Researcher: The target is a DUF3781 domain-containing protein, possibly just one domain of it: MTKMDDRIELISNLDKLHTTDLGVVRIKKNLSLDVDDVISWCREKIENQNALITRRGKNWYINIDDCEITVNAYSYTIITAHNIKN

The starting design is a 67-residue minibinder: NLLEEKRKKLKIIPNLMDNIEEFYARYLKTVKKIKKEGSKKLIKKAKTLAEDIETIIEMVISIMKQL

Predicted complex (target, then binder):
């Protein structure tokens, strides 16, 4: 129940998802991404039904496809993203 | 509305500073584990945490310049 509530809350606020230019650079480097729109890529991953969404402290943590995306739960700023398998 | 924009920035900065503190706590825990039983995985985790902290600091600085 709490897990479904977390997913609904995050998903309903994905229009606010944002990061800085440095955040884009770091996410691309960390994940070895070659995409034009990192924010859209992250949104798509978060919307995937297989995504495990957890609220811990001040952040949302989204685990999908051996990747963890960290989003500040107040500002919806994408803080970082990392491959968790390596 | 300029005042509303500044209010948002003033609320975002403390939350990012809390994220820095949280990531630093994780860094210190990782360093303790490295001292006990070092591994390449733990060293990579510590480097990653340090890089994340750097990125958040630059986010804070960027926002402060907009005030």
């Amino acid at each position: 129940m709490t897990k479904m509530d977390d997913r609904i809350e995050l998903i309903s606020n994905l229009d606010k998802l944002h990061t800085t230019d440095l955040g884009v650079v770091r996410i691309k480097k960390n994940l070895s991404l070659d995409v034009d729109d990192v924010i859209s890529w992250c949104r798509e991953k978060i919307e995937n039904q297989n995504a495990l969404i957890t609220r811990r402290g001040k952040n949302w943590y989204i685990n999908i496809d051996d990747c963890e995306i960290t989003v500040n739960a107040y500002s919806y700023t994408i803080i970082t993203a990392h491959n968790i398998k390596n | 509305n300029l005042l509303e924009e500044k209010r948002k920035k003033l609320k975002i900065i403390p939350n990012l500073m809390d994220n820095i503190e949280e990531f630093y706590a994780r860094y210190l825990k990782t360093v303790k584990k490295i001292k006990k039983e070092g591994s390449k995985k733990l060293i990579k985790k510590a480097k990653t945490l340090a890089e994340d902290i750097e990125t958040i600091i630059e986010m804070v600085i960027s926002i402060m310049k907009q005030l």

What does the site look like?

Modeller: It includes the target's Leu22, Gly23 and Arg26 in a helix, Asn59, Asn72 and Ile79 in strands, and Thr20, Lys58, Tyr74, Ser75 and Thr77 in loops. The binder's first helix lies along Lys58 and Tyr74, and its second along Leu22, Arg26 and Ile79. All structures and outcomes here are computed, not measured.

Researcher: What happens with K44Y and E51S, both in the second helix?

Modeller: Computed binding goes down. The binder's Lys44 has no lasting contact, but its Glu51 makes a backbone hydrogen bond with target Arg26. The variant cannot be placed reliably, and neither substitution can be singled out. The start remains the working design, the one each trial builds on and is compared with.

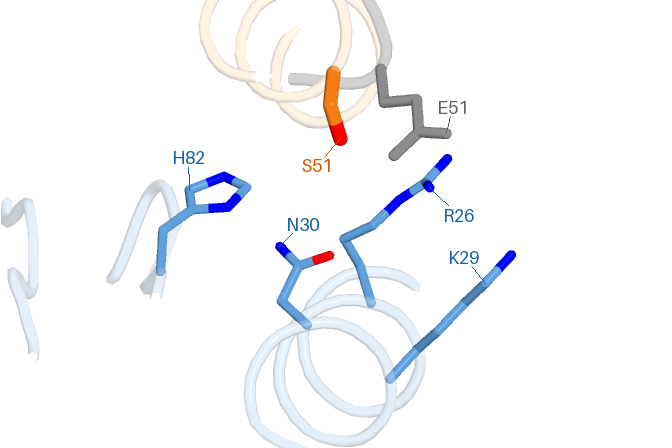
E51S is shown with the old side chain in gray, the new one in orange, and target Arg26, Lys29, Asn30 and His82 in blue. Here and below, any dashes link polar atoms that lie close in one sampled model; some don't hold up in repeat predictions, and the text doesn't count them.

Researcher: And N19D with M59I?

Modeller: The pair is predicted to be very harmful. The binder's Asn19, in the first helix, grazes target Lys58, Asn59, Asn72 and Ile79, while its Met59, in the second, rests against target Thr20 and Ile79. An added charge or a branched side chain might fit badly, but there is no dependable pose to show it.

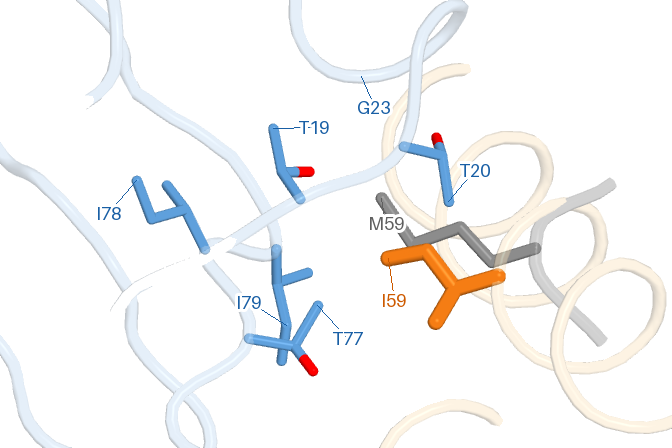
M59I is shown near target Thr20, Thr77 and Ile79.

Researcher: What about N19Y alone?

Modeller: It comes out far behind in the prediction. A small amide at the target's surface becomes a large ring, and the binder's placement turns uncertain. Perhaps this interface cannot accommodate the bulk.

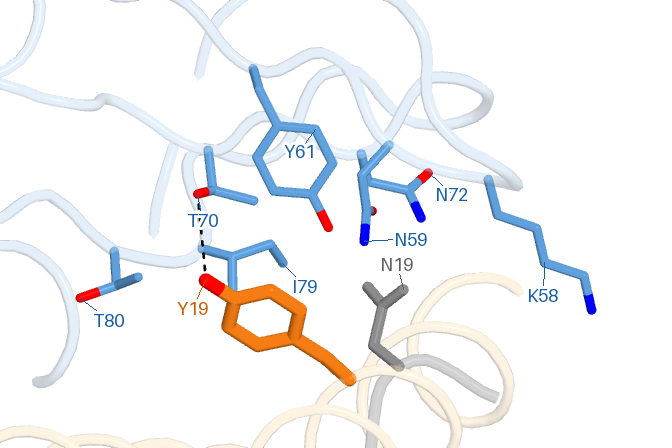
N19Y is shown among target Lys58, Asn59, Asn72 and Ile79.

Researcher: What does the charge reversal K44E do?

Modeller: It is predicted to be harmless, with no gain, so it is not kept. Neither side chain makes steady contact with the target, which probably explains why the charge matters little.

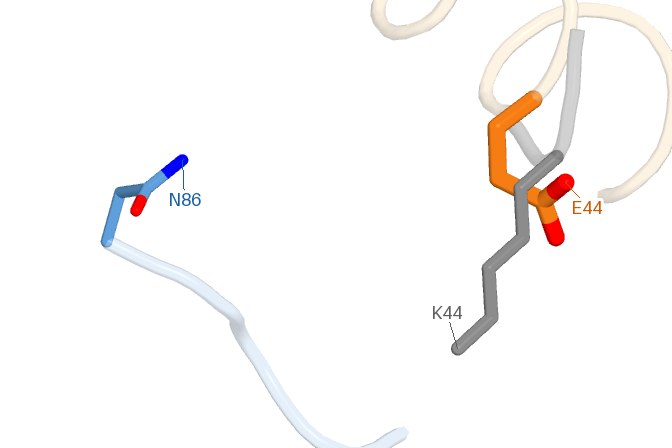
K44E is shown with target Asn86.

Researcher: How do R26W and D52S fare?

Modeller: Computed binding goes down sharply. The binder's own Arg26, in the first helix, hydrogen-bonds to target Tyr61, and its Asp52, in the second, to target Thr80 and His82. Bulky tryptophan and short serine may fail to replace those bonds, but the variant has no trustworthy pose, and either could be responsible.

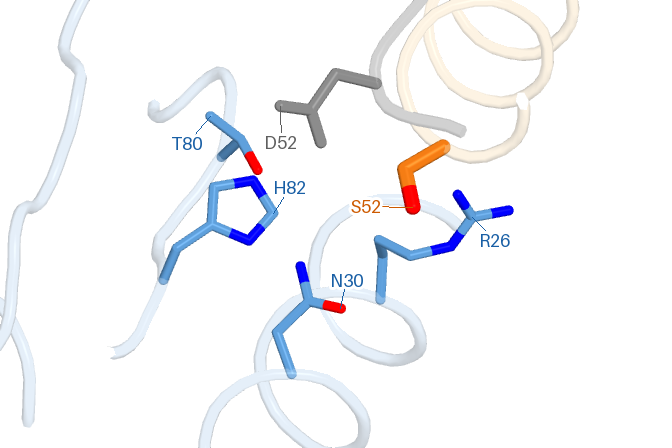
D52S is laid onto the earlier design's pose, near target Arg26, Thr80 and His82.

Researcher: And T55S, in the second helix?

Modeller: Predicted binding is about unchanged, so threonine stays. The binder's Thr55 leans on target Leu22 and hydrogen-bonds to target Arg26, whereas serine, a methyl group smaller, just rests against that arginine. Binder Glu54 loses its salt bridge to the same arginine and Glu58 its contact with target Leu22, while binder Asn15 and Asn19 gain hydrogen bonds with target Asn72. These shifts may cancel.

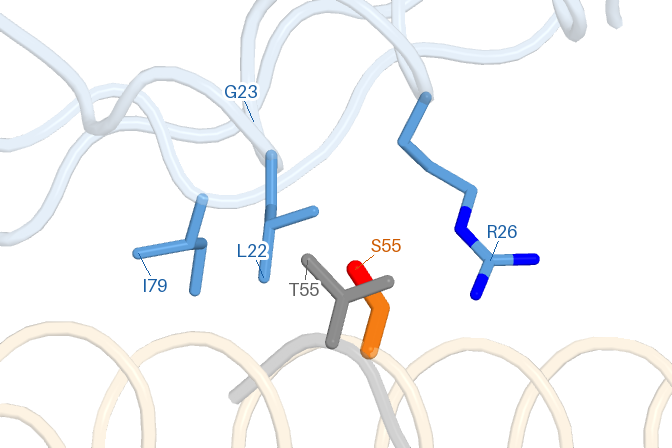
T55S is shown beside target Leu22, Gly23, Arg26 and Ile79.

Researcher: What about N15H, in the first helix?

Modeller: It is predicted to boost binding, and it enters the working design. Both side chains lie against target Tyr74, but histidine's ring may meet the aromatic surface better. Binder Asn19 also gains a hydrogen bond to target Asn72.

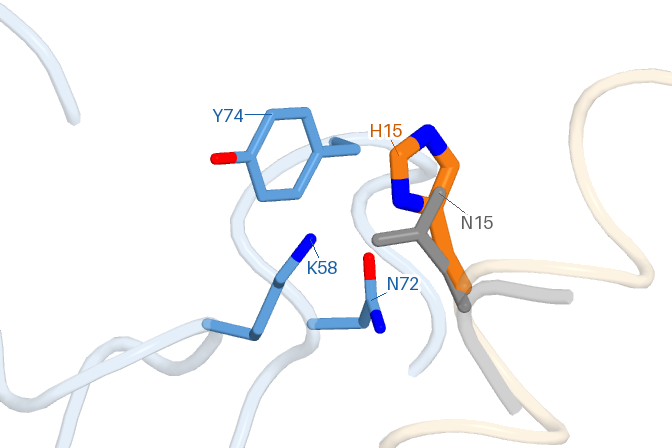
N15H is shown with target Lys58, Asn72 and Tyr74.

Researcher: What does T48D do?

Modeller: Computed binding stays about level, and the substitution is set aside. Threonine and aspartate both reach from the second helix to target His82, and the added charge brings no evident benefit. Binder Phe23 picks up a contact with target Ile79.

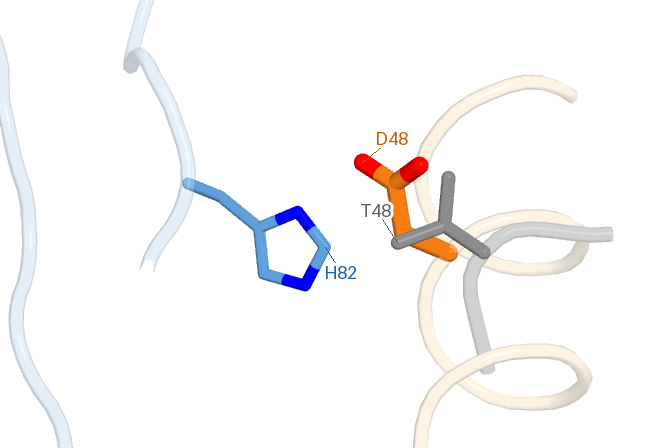
T48D is shown beside target His82.

Researcher: Suppose H15N comes with E54L.

Modeller: That variant comes out behind in the prediction. Binder Asn15 still touches target Tyr74 and hydrogen-bonds to target Asn72, but it undoes a helpful substitution. In the second helix, Leu54 only brushes target Arg26, where glutamate forms a salt bridge. Both changes could contribute.

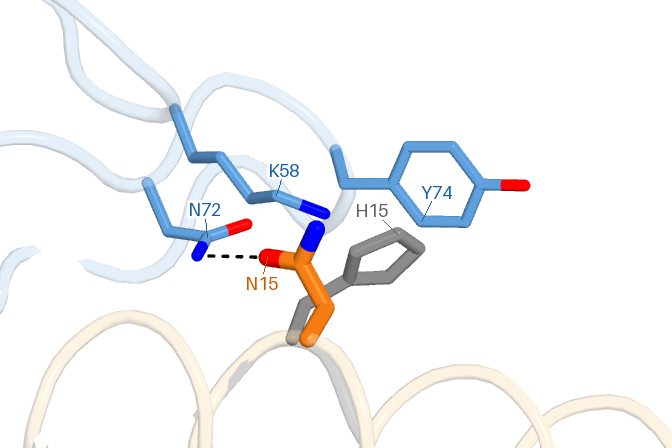
H15N is shown with target Lys58, Asn72 and Tyr74.

Researcher: And I12S with N19Y?

Modeller: Together they are predicted to diminish binding greatly. In the working design, Ile12 in the first helix sits against target Ser75, and Asn19 hydrogen-bonds to target Asn59 and Asn72. Shrinking one and enlarging the other may disturb both contacts, although no reliable pose emerges.

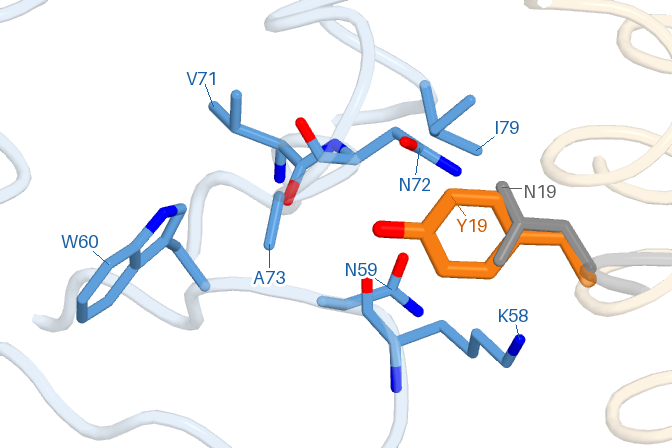
N19Y is laid onto the earlier design's pose, among target Lys58, Asn59, Asn72 and Ile79.

Researcher: What happens with N19A?

Modeller: Computed binding goes down. Alanine cannot make asparagine's side-chain hydrogen bonds and hardly reaches target Asn59 and Ile79, which suggests those bonds are useful. Hydrogen bonds also disappear between binder Arg26 and target Tyr61, and between binder Glu51 and target Arg26.

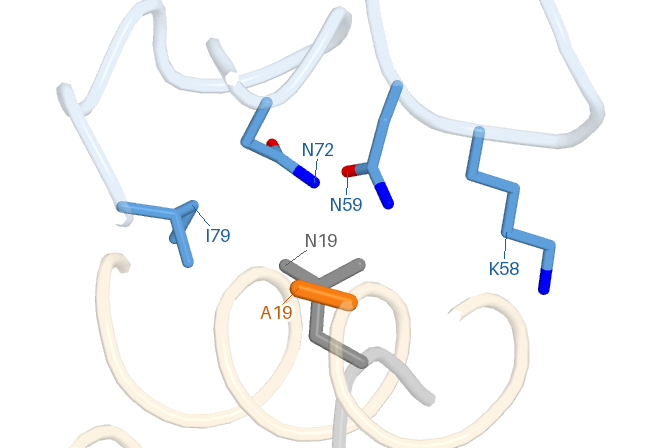
N19A is shown near target Lys58, Asn59, Asn72 and Ile79.

Researcher: How about N19Y, K47T and T48D together?

Modeller: The combination is predicted to be very harmful, and its placement is unresolved. Binder Lys47 has no steady partner, and T48D alone changes little. Suspicion therefore falls on tyrosine replacing the binder's hydrogen-bonded Asn19, though this trial does not isolate it.

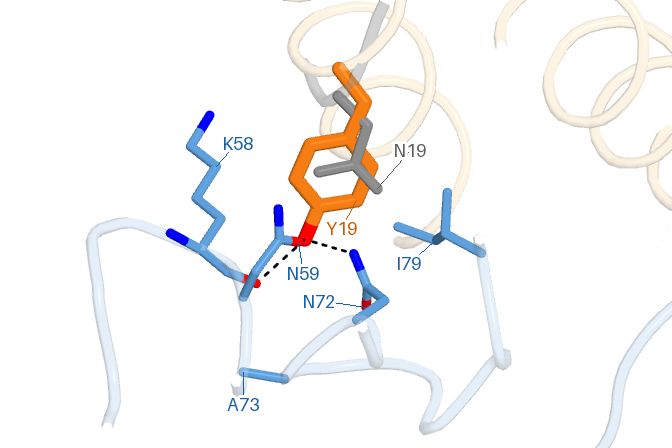
N19Y is shown with target Lys58, Asn59, Asn72, Ala73 and Ile79.

Researcher: What do E51I, E54D and T55V do in the second helix?

Modeller: They are predicted to diminish binding. All three original residues make polar contacts with target Arg26. Afterwards, binder Ile51 merely lies against it, the shorter Asp54 has no stable contact, and Val55 touches only target Leu22. Leaving the arginine without those polar partners is a plausible cause.

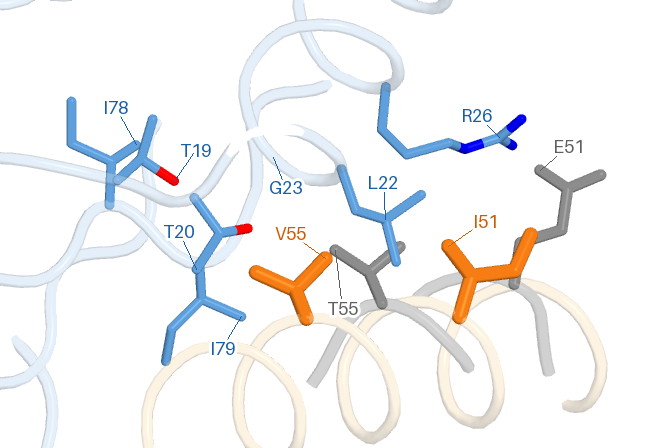
T55V and E51I are shown near target Leu22, Gly23, Arg26 and Ile79.

Researcher: And T48D with S62N, in the same helix?

Modeller: This pair comes out ahead in the prediction, and both are carried forward. Binder position 48 still meets target His82, and position 62 still only skims target Thr20, so the local contacts do not explain the gain. Elsewhere, binder Glu51 gains packing against target Arg26 and a salt bridge to target Lys29, while binder Glu22 loses a hydrogen bond to target Asn59. Since T48D alone is neutral, S62N or the pairing seems to matter.

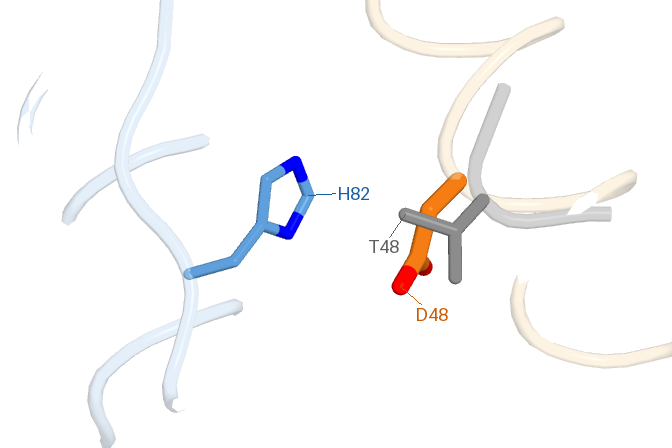
T48D is shown next to target His82.

Researcher: What about F23E, T55I and M59A?

Modeller: Computed binding goes up, and all three join the working design. Binder Ile55 gives up threonine's hydrogen bond but spans target Leu22, Arg26 and Ile79. The binder's Phe23 and Met59, from opposite helices, both touch that Ile79 beforehand. Their replacements make only glancing contacts, Glu23 with target Asn59 and Tyr61, and Ala59 with target Thr20 and Thr77.

The first helix gains contacts with target Gly57, Lys58 and Ser75, while binder Asp48 and Glu51 lose some of theirs. Isoleucine may take over the nonpolar packing as the loss of two bulky residues lets the binder resettle, but the credit cannot be divided.

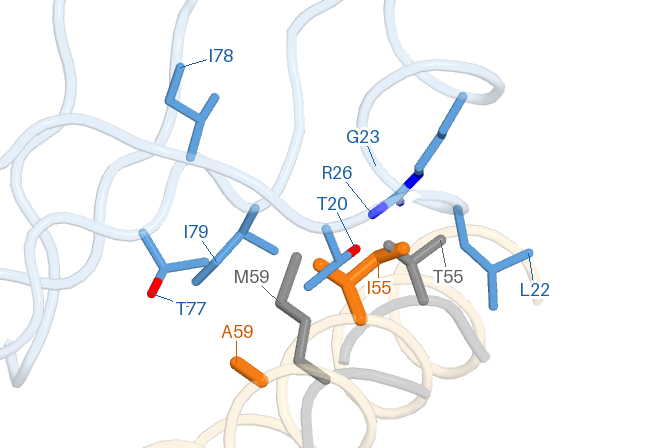
T55I and M59A are shown with target Thr20, Leu22, Arg26, Thr77 and Ile79.

Researcher: How does E51R fare?

Modeller: It is predicted to be harmless but no better, so glutamate stays. Binder Glu51 now forms a salt bridge with target Arg26, and arginine packs against that residue instead. This particular bridge seems dispensable.

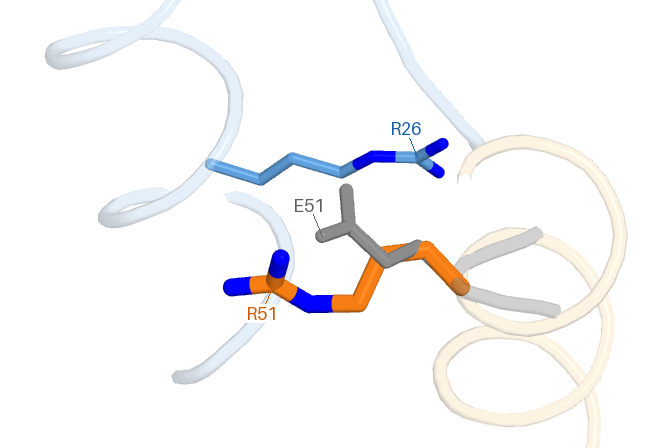
E51R is shown beside target Arg26.

Researcher: And E22R, in the first helix?

Modeller: That reversal is predicted to be harmful. Binder Glu22 fits against target Gly57 and Lys58 and hydrogen-bonds to the lysine's backbone. Arginine scarcely touches the lysine, perhaps because their positive charges repel.

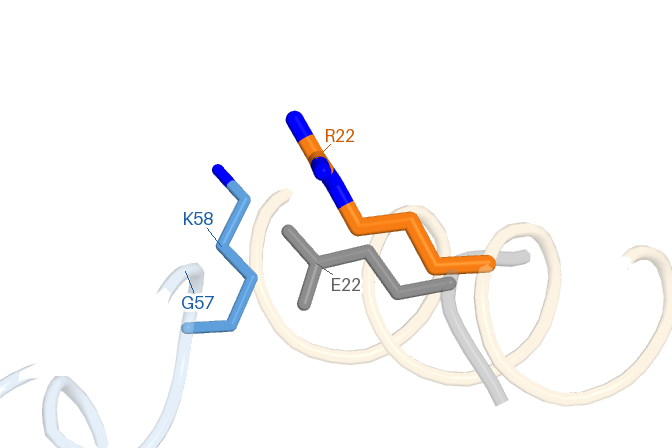
E22R is shown with target Gly57 and Lys58.

Researcher: What does N19Y do on this working design?

Modeller: Here it is predicted to be helpful, and it is kept. Like asparagine, tyrosine contacts target Lys58 and hydrogen-bonds to target Asn59, but it also packs against Asn59 and target Ile79. The salt bridge to Lys58 passes from binder Asp18 to Glu22, and binder Ile55 and Ile56 gain contacts with target Gly23 and Thr77, respectively.

The same substitution falls far behind on the starting design. Removing the binder's Phe23 and Met59 may have opened room around target Ile79, though other positions have changed too.

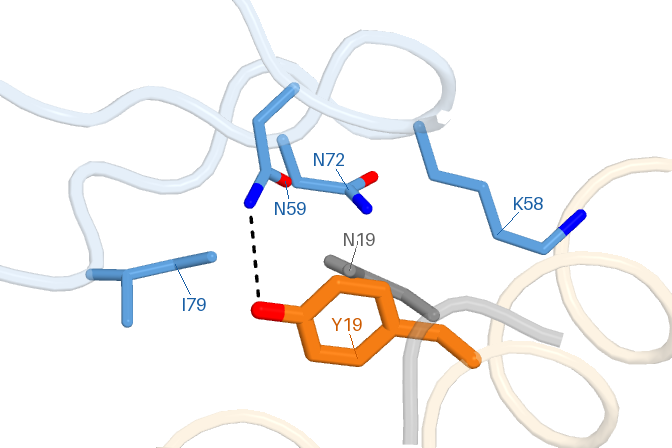
N19Y is shown among target Lys58, Asn59, Asn72 and Ile79.

Researcher: And M17I with Y19Q?

Modeller: Computed binding goes down. Binder position 17 has no steady contact either way. Gln19 touches target Lys58 and hydrogen-bonds to target Asn59 and Asn72, but lacks the ring's packing against Asn59 and Ile79. Binder Ile56 also loses target Thr77. Lost packing is the likelier cause, although M17I cannot be excluded.

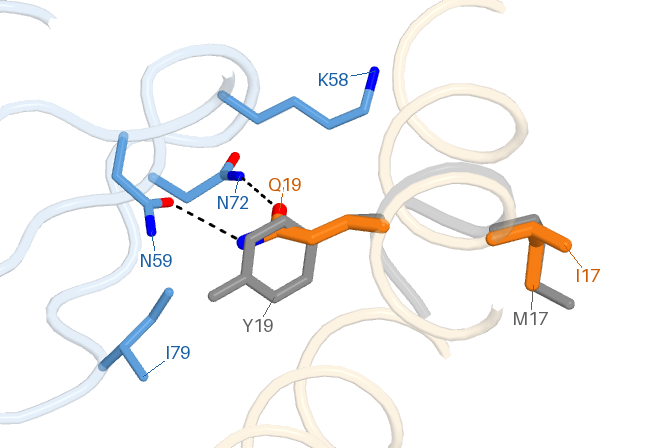
Y19Q and M17I are shown with target Lys58, Asn59, Asn72 and Ile79.

Researcher: Which design is best overall?

Modeller: The one carrying N15H, N19Y, F23E, T48D, T55I, M59A and S62N, which comes out far ahead of the start in the prediction and has a confidently modelled interface: NLLEEKRKKLKIIPHLMDYIEEEYARYLKTVKKIKKEGSKKLIKKAKDLAEDIEIIIEAVINIMKQL

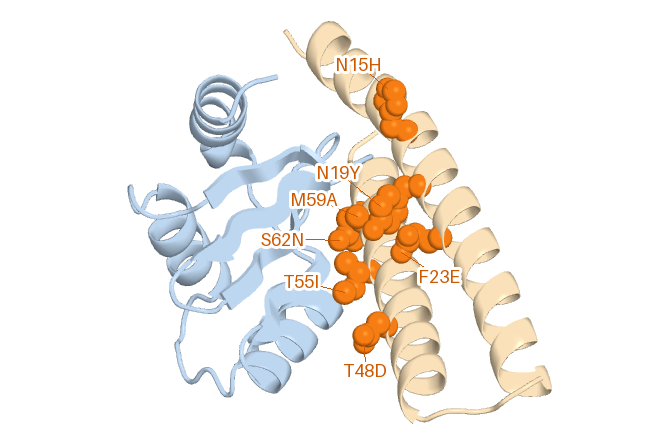
The whole final complex is shown with the target in pale blue, the binder in pale orange, and side chains that differ from the start as orange spheres.

Researcher: So what does this target want from a binder?

Modeller: On the binder's first helix, the predictions favor histidine at 15 against target Tyr74, and glutamate rather than arginine at 22 beside target Lys58. Nonpolar Ile12 and Leu16 cover target Ser75. Position 19 does best with a side chain that hydrogen-bonds to target Asn59: asparagine while the binder has bulky Phe23 and Met59, and tyrosine in the later design that lacks them.

On the second helix, the favored design sets nonpolar Ile55 and Ile56 against target Ile79, with a small residue at 59. Binder Asp48, Glu51 and Asp52 surround target Arg26, and binder Glu58 hydrogen-bonds to target Thr20 and the backbone of target Leu22. Charge matters little at binder positions 44 and 51 when either is reversed alone.

The predictions argue against removing several polar partners of target Arg26 at once, shrinking binder position 19 to alanine, or placing a ring there while other bulky side chains already occupy target Ile79.